Engineer: What surface does the binder cover on our target, a DUF882 domain-containing protein?

Analyst: A patch of helices with neighbouring strands and loops, mixing hydrophobic and charged side chains. No binder here has been made or tested, so every structure and outcome is a prediction.

Engineer: The target sequence is: MTKNFKLKEFECKCGCDMPLEVYENIIKLASQLQFLRDYTGRPITINSAYRCPEHNEKVGGSKTSQHLLGKAADITIQSLKPAEVFVLIEDLIDMGHMLQGGLGLYDTFVHYDIRKTKARWNG

The starting minibinder is: QKYPYKVYTFLLRRKKGGSIIFIRVLERLVPEKDEEEYKEVLKDFEEFGKEFVEEAKNKGYEASVTILTVKAKSDGKRRKRLELVLRIRLPPSQ

Structure prediction before any mutation:
């Protein structure tokens, strides 16, 4: 995968196999998170990434969730507050260092996805 | 002050050729349905943010302010947490 990220960290919590298209998206997503890891020098925890349709429904996810496509990760960064992570990623996108996409601020984590179009929200 | 601000600071440094970024966060919790308190805190954050940016610019720094709100729970009660995120970016060292 990358220096600091293994494929297993992105797999669906249910343990199902991921489709080839999802795997290709995960490779791209992991490269973005690796840049963020290198930039901060701080470990990143992936709370959730790919969700198969069954698991996504079970956890109450949207039917149009980017997690279904392997394009999204819910993350924390060691010693940074979610609001700090949110603003940092926004800066890195503006600087052209990370791909544009969805960015959501939640109480305990940040959602980042590579949908290409800009989307911003808070929980 | 009834609702003191919490202040968190850290230094992010991009090695070699990158900018140094200082980020500071001020936080305030308000009851979810208290629109008066929410508006008051938002106004305070906006005023502080404007002063921060002007002072930083006067010192030759690139600065930005972002105000964020997120739903939160505190002591089992529903709240809104307002976050004032202050950023200063320094040009990269040679």
């Amino acid at each position: 995968m990358t220096k600091n990220f293994k494929l297993k960290e992105f797999e669906c919590k249910c343990g199902c196999d991921m489709p080839l298209e999802v795997y290709e998206n995960i490779i791209k997503l992991a490269s973005q998170l690796q840049f963020l890891r290198d930039y901060t020098g701080r470990p990143i925890t992936i709370n959730s990434a790919y969700r198969c349709p069954e698991h996504n429904e079970k956890v109450g996810g949207s039917k149009t969730s980017q997690h279904l496509l392997g394009k999204a990760a819910d993350i924390t960064i060691q010693s940074l507050k979610p609001a700090e992570v949110f603003v940092l990623i926004e800066d890195l996108i503006d600087m052209g260092h990370m791909l544009q996409g969805g960015l959501g601020l939640y109480d305990t984590f940040v959602h980042y996805d590579i949908r290409k179009t800009k989307a911003r929200w808070n929980g | 002050q009834k609702y003191p601000y919490k202040v968190y600071t850290f230094l992010l440094r991009r090695k070699k050729g990158g900018s140094i970024i200082f980020i500071r966060v001020l936080e305030r919790l308000v009851p979810e349905k208290d629109e008066e308190e929410y508006k008051e805190v938002l106004k305070d954050f906006e005023e502080f943010g404007k002063e921060f940016v002007e002072e930083a610019k006067n010192k030759g720094y690139e600065a930005s302010v972002t105000i964020l709100t997120v739903k939160a729970k505190s002591d089992g009660k529903r709240r809104k947490r307002l976050e004032l995120v202050l950023r200063i970016r320094l040009p990269p060292s040679q």

What does p.Thr66Pro do in the binder's third strand?

Analyst: It ranks worse than the start. Neither design can be placed reliably on the target, so contacts offer no explanation, though proline generally suits strands poorly.

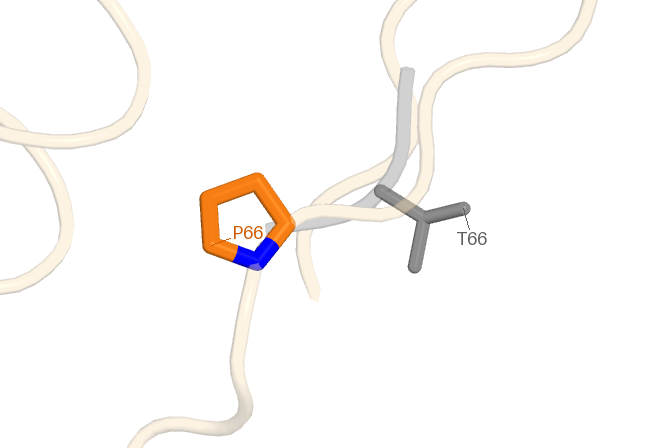
Close-up of p.Thr66Pro, with the old side chain gray and the new one orange; target residues, blue in these views, are too distant to appear. Here and below, any dashes link polar atoms that lie close in one sampled model; only those that persist from model to model count as bonds in the text.

Engineer: And p.Leu68Arg, in the same strand?

Analyst: This variant also ranks lower. A hydrophobic side chain becomes charged, but with both placements uncertain, the cause is unclear.

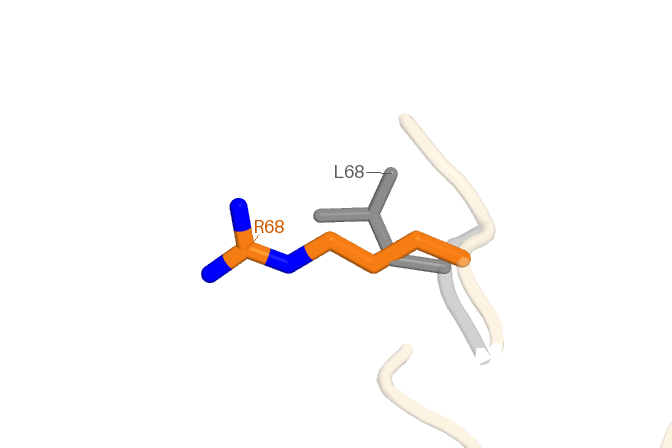
Close-up of p.Leu68Arg, with no target residue near enough to draw.

Engineer: What about p.Glu27Met in the second strand with p.Val70Ala in the third?

Analyst: The pair ranks worse. There is still no dependable binding arrangement, and neither change can be singled out.

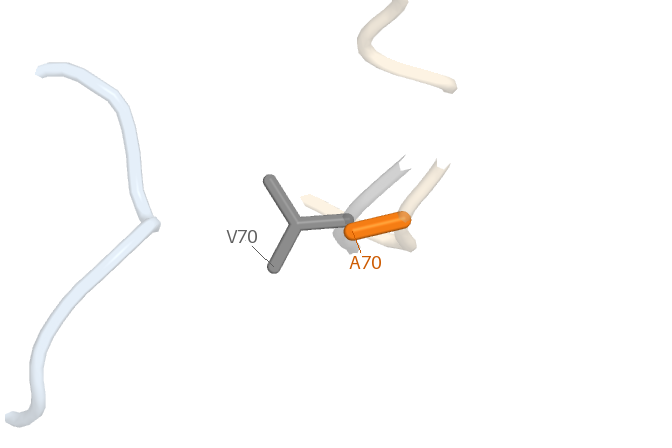
Close-up of p.Val70Ala, with no target residue in range.

Engineer: How does p.Ser19Leu fare, in a loop?

Analyst: It ranks below the start. The loop becomes more hydrophobic, but the docking remains too uncertain to say why that hurts.

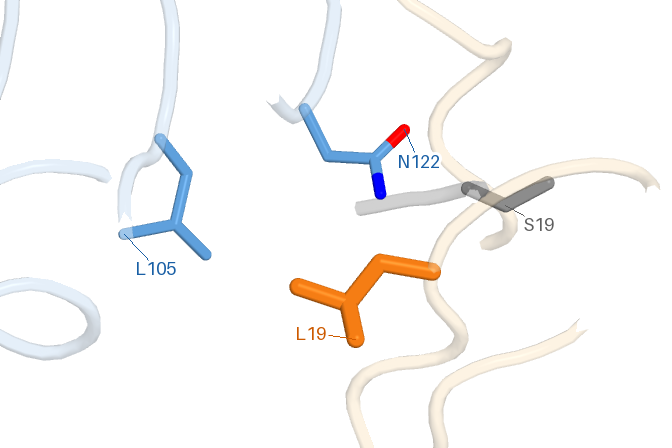
Close-up of p.Ser19Leu with target Leu105 and Asn122.

Engineer: And p.Lys16Pro, in that loop too?

Analyst: It ranks better and becomes the current lead. The binder now takes a definite position, although Pro16 makes no lasting contact with the target. Proline may help indirectly by restricting the loop's shape.

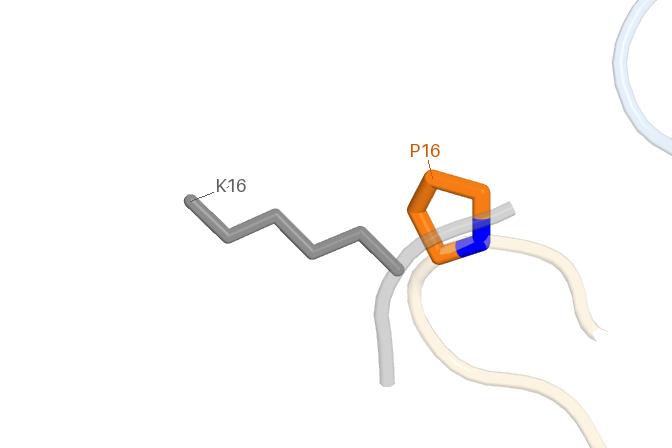
Close-up of p.Lys16Pro, with no target residue close enough to show.

Engineer: What happens with p.Tyr8Lys and p.Leu12Glu in the first strand?

Analyst: Predicted binding is far weaker. In the current lead, binder Tyr8 rests against target Lys81, and binder Leu12 against target Tyr39. The variant has no reliable placement. Charges probably suit these packing roles poorly, but their separate effects are unknown.

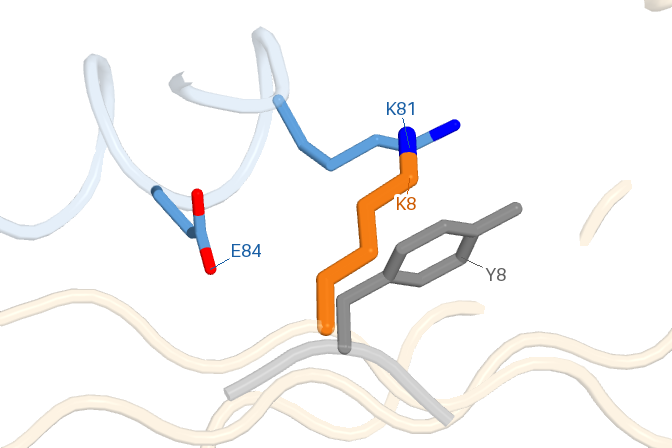
Close-up of p.Tyr8Lys with target Lys81 and Glu84.

Engineer: How about p.Val70Pro?

Analyst: That ranks far lower. Binder Val70 sits against target Leu105 and Tyr106, and with proline the docking becomes uncertain. Proline lacks a backbone NH and may distort the strand that presents this hydrophobic contact.

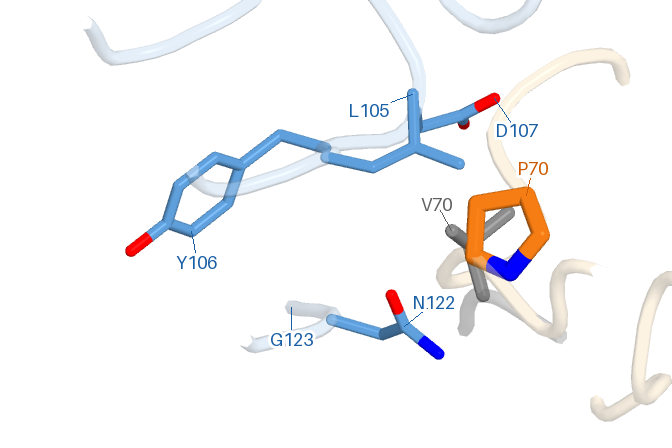
Close-up of p.Val70Pro with target Leu105, Tyr106, Asp107, Asn122 and Gly123.

Engineer: What does p.Glu27Arg do?

Analyst: It ranks far worse. Binder Glu27 forms a salt bridge with target Lys81, whereas the arginine variant finds no settled position. Repulsion between positive charges is a plausible cause.

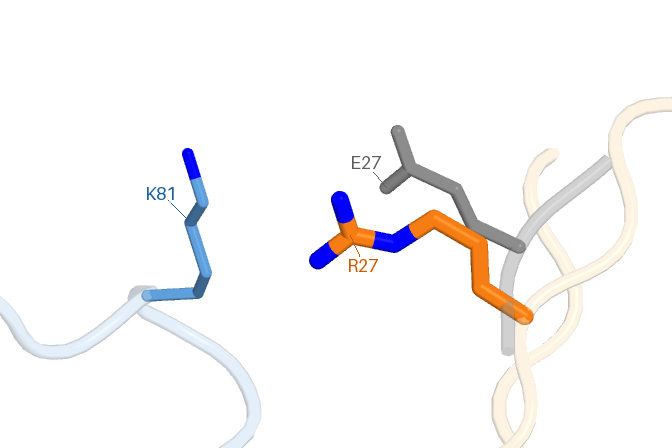
Close-up of p.Glu27Arg with target Lys81.

Engineer: And p.Glu27Leu together with p.Glu83Ser, in the fourth strand?

Analyst: Predicted binding is much weaker. Binder Glu27 had paired with target Lys81, and binder Glu83 had lain against target Ala83; now the placement is unreliable. Losing both acids near that lysine may matter, but the effects cannot be separated.

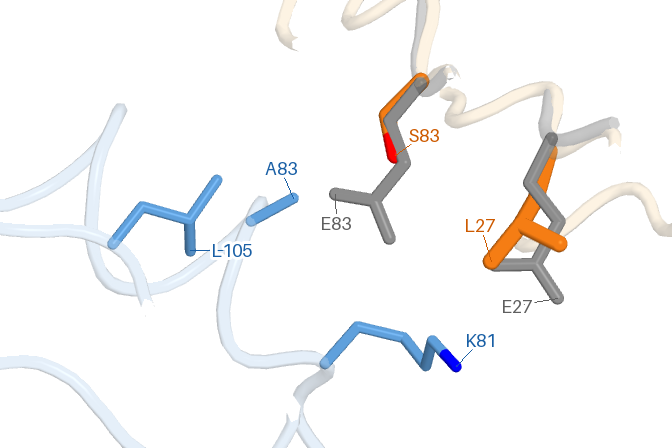
Close-up of p.Glu27Leu and p.Glu83Ser with target Lys81, Ala83 and Leu105.

Engineer: What about p.Leu68Ile?

Analyst: The variant ranks far lower. Binder Leu68 nestles among target Ala83, Phe86 and Leu105, and isoleucine leaves no dependable docking. It is similarly hydrophobic but branches nearer the backbone, which suggests that shape matters here.

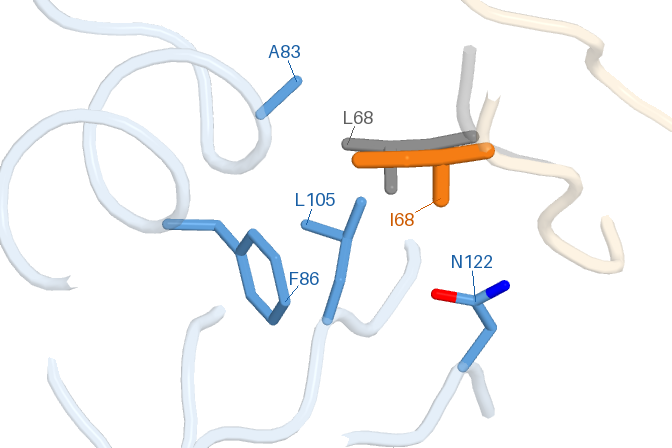
Close-up of p.Leu68Ile with target Ala83, Phe86, Leu105 and Asn122.

Engineer: How does p.Ser64Lys do, in the third strand?

Analyst: It ranks higher and is now the current lead. Serine had no consistent partner, while the longer lysine reaches target Asp91, where a positive charge should be welcome. Binder Ile20 also gains contact with target Asp91 and Met95, while binder Leu12 and Ile21 leave target Tyr39, so the benefit may not be purely local.

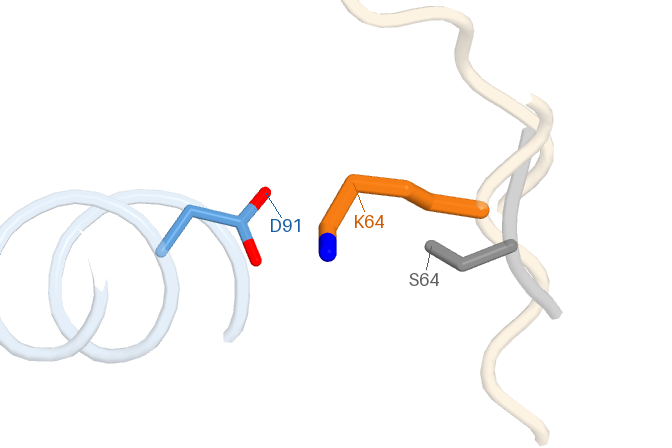
Close-up of p.Ser64Lys with target Asp91.

Engineer: And p.Arg81Ala, in the binder's fourth strand?

Analyst: Predicted binding is far weaker. Binder Arg81 forms a salt bridge with target Asp107 and a hydrogen bond to its backbone. Alanine can do neither, and the placement becomes uncertain, suggesting that arginine is an anchor.

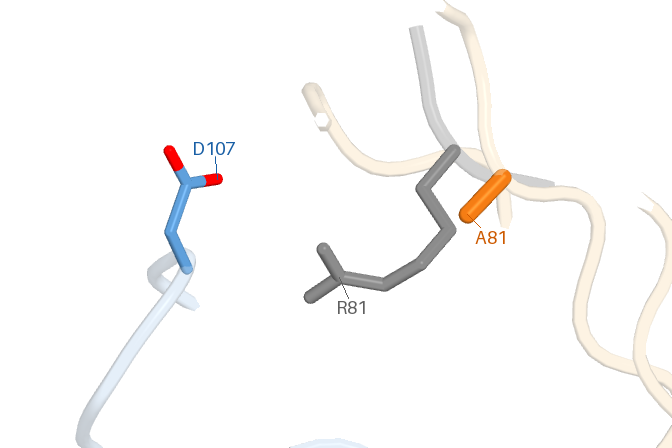
Close-up of p.Arg81Ala with target Asp107.

Engineer: What does p.Val70Ala do on its own?

Analyst: It ranks worse. Where valine met target Leu105 and Tyr106, alanine only grazes target Asn122. Binder Arg81 also loses its hydrogen bond to the backbone of target Asp107. Alanine seems too small to support this part of the interface.

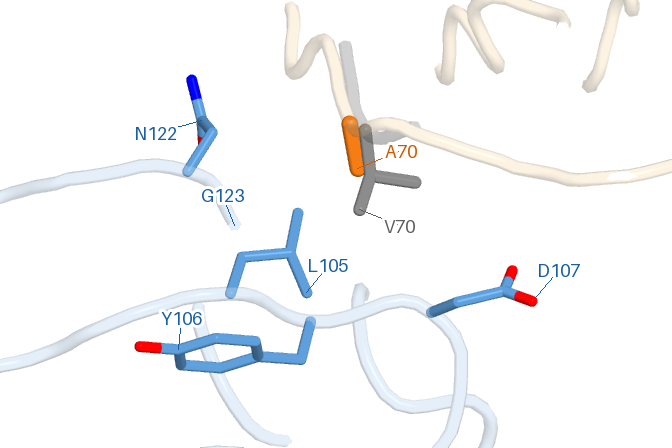
Close-up of p.Val70Ala with target Leu105, Tyr106, Asp107, Asn122 and Gly123.

Engineer: How about p.Arg87Glu, in the fourth strand?

Analyst: It ranks much lower. Binder Arg87 lies across target Val87 and forms a salt bridge with target Asp91. With glutamate there is no reliable docking, probably because one acid would face another.

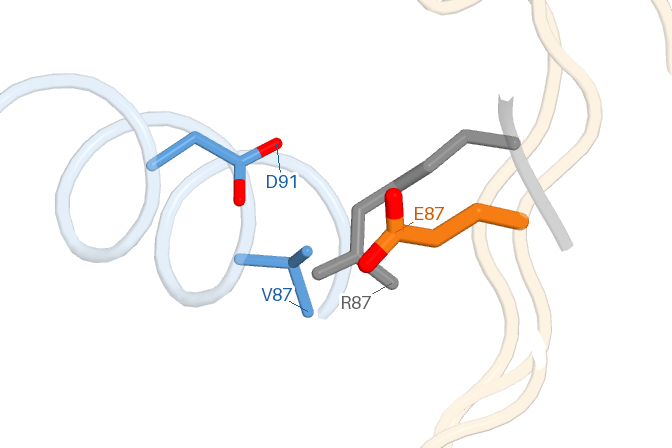
Close-up of p.Arg87Glu with target Val87 and Asp91.

Engineer: And p.Glu27Gln?

Analyst: It ranks about the same, and the current lead stays. The salt bridge to target Lys81 gives way to a faint contact. That bridge therefore looks dispensable here, and the arginine result may owe more to added positive charge or bulk.

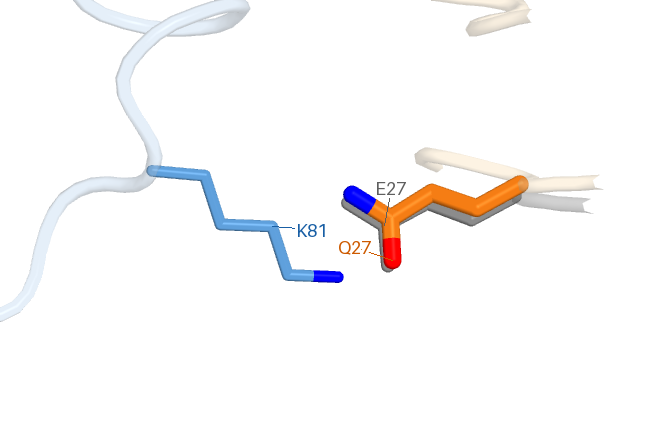
Close-up of p.Glu27Gln with target Lys81.

Engineer: What about p.Leu11Thr in the first strand with p.Arg14Pro in the following loop?

Analyst: Predicted binding is far stronger, making this the current lead. Position 11 has no persistent target contact either way. Binder Arg14 had none, but Pro14 rests against target Tyr39, and proline rings often suit aromatic surfaces.

The binder also repositions. Its Leu12 and Ile21 return to target Tyr39 and its Ile23 meets target Leu88, while its Ile20 leaves target Asp91 and Met95. Better hydrophobic packing may explain the gain, but neither change can take the credit alone.

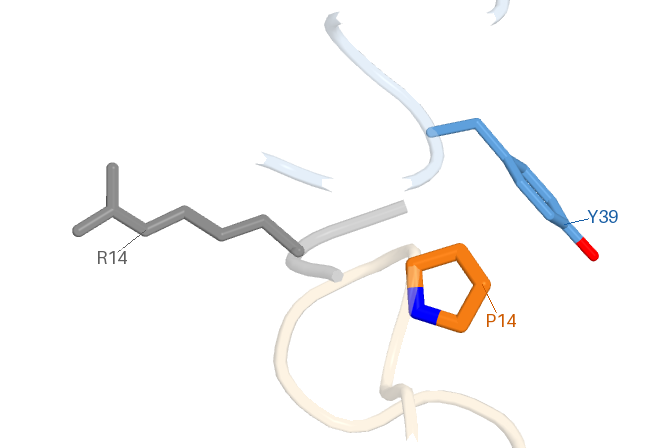
Close-up of p.Arg14Pro with target Tyr39.

Engineer: How does p.Arg89His fare, in the fourth strand?

Analyst: It ranks lower. Binder Arg89 only brushed target Tyr39 and Met95, while histidine lies against target Asp91 and hydrogen-bonds to it. However, binder Lys64 loses its salt bridge with target Asp94, which may outweigh the new contact.

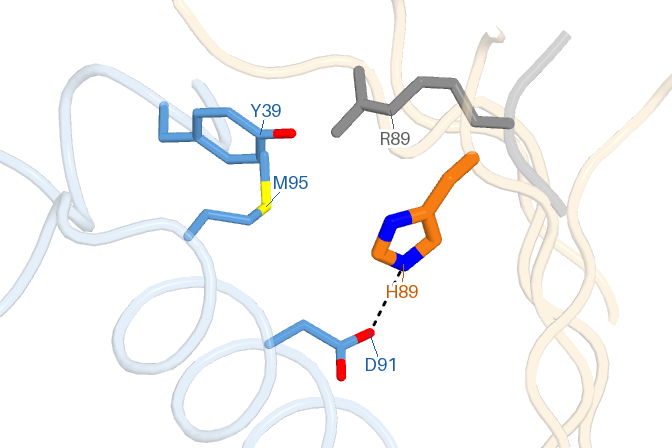
Close-up of p.Arg89His with target Tyr39, Asp91 and Met95.

Engineer: Which design is best overall?

Analyst: The one carrying p.Leu11Thr, p.Arg14Pro, p.Lys16Pro and p.Ser64Lys. It ranks far better than the start, and its predicted interface is confident.

Its sequence is: QKYPYKVYTFTLRPKPGGSIIFIRVLERLVPEKDEEEYKEVLKDFEEFGKEFVEEAKNKGYEAKVTILTVKAKSDGKRRKRLELVLRIRLPPSQ

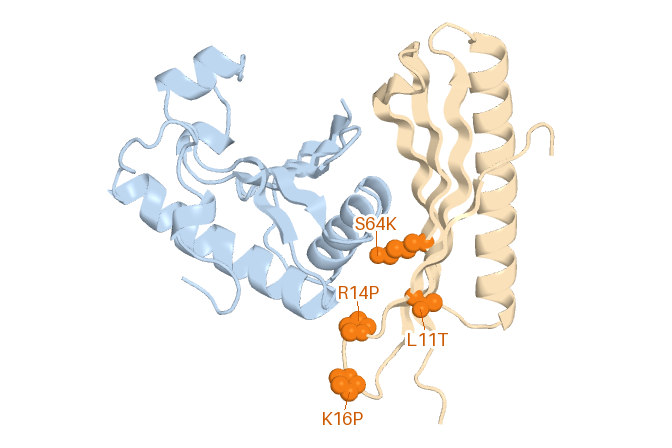
The whole final complex, with the target pale blue, the binder pale orange and side chains that differ from the start as orange spheres.

Engineer: So what does this target want from a binder?

Analyst: The predictions favor well-fitted hydrophobic side chains supported by matching charges. Binder Leu68 fits target Ala83, Phe86 and Leu105, while binder Val70 covers target Leu105 and Tyr106. Binder Leu12, Pro14 and Ile21 gather around target Tyr39, and binder Pro16 seems to help indirectly.

The target's acids favor positive partners: binder Arg81 for Asp107, binder Arg87 for Asp91, and binder Lys64 for Asp91 and Asp94. Target Lys81 is met by binder Tyr8, Glu27 and Glu83, though neutral glutamine serves about as well at 27.

In the binder, the predictions argue against proline at 66 or 70, shrinking Val70 or Arg81, isoleucine or arginine at 68, charging 8 and 12 together, and reversing the charge at 27 or 87. They also disfavor histidine at 89, where a new hydrogen bond comes with the loss of a nearby salt bridge.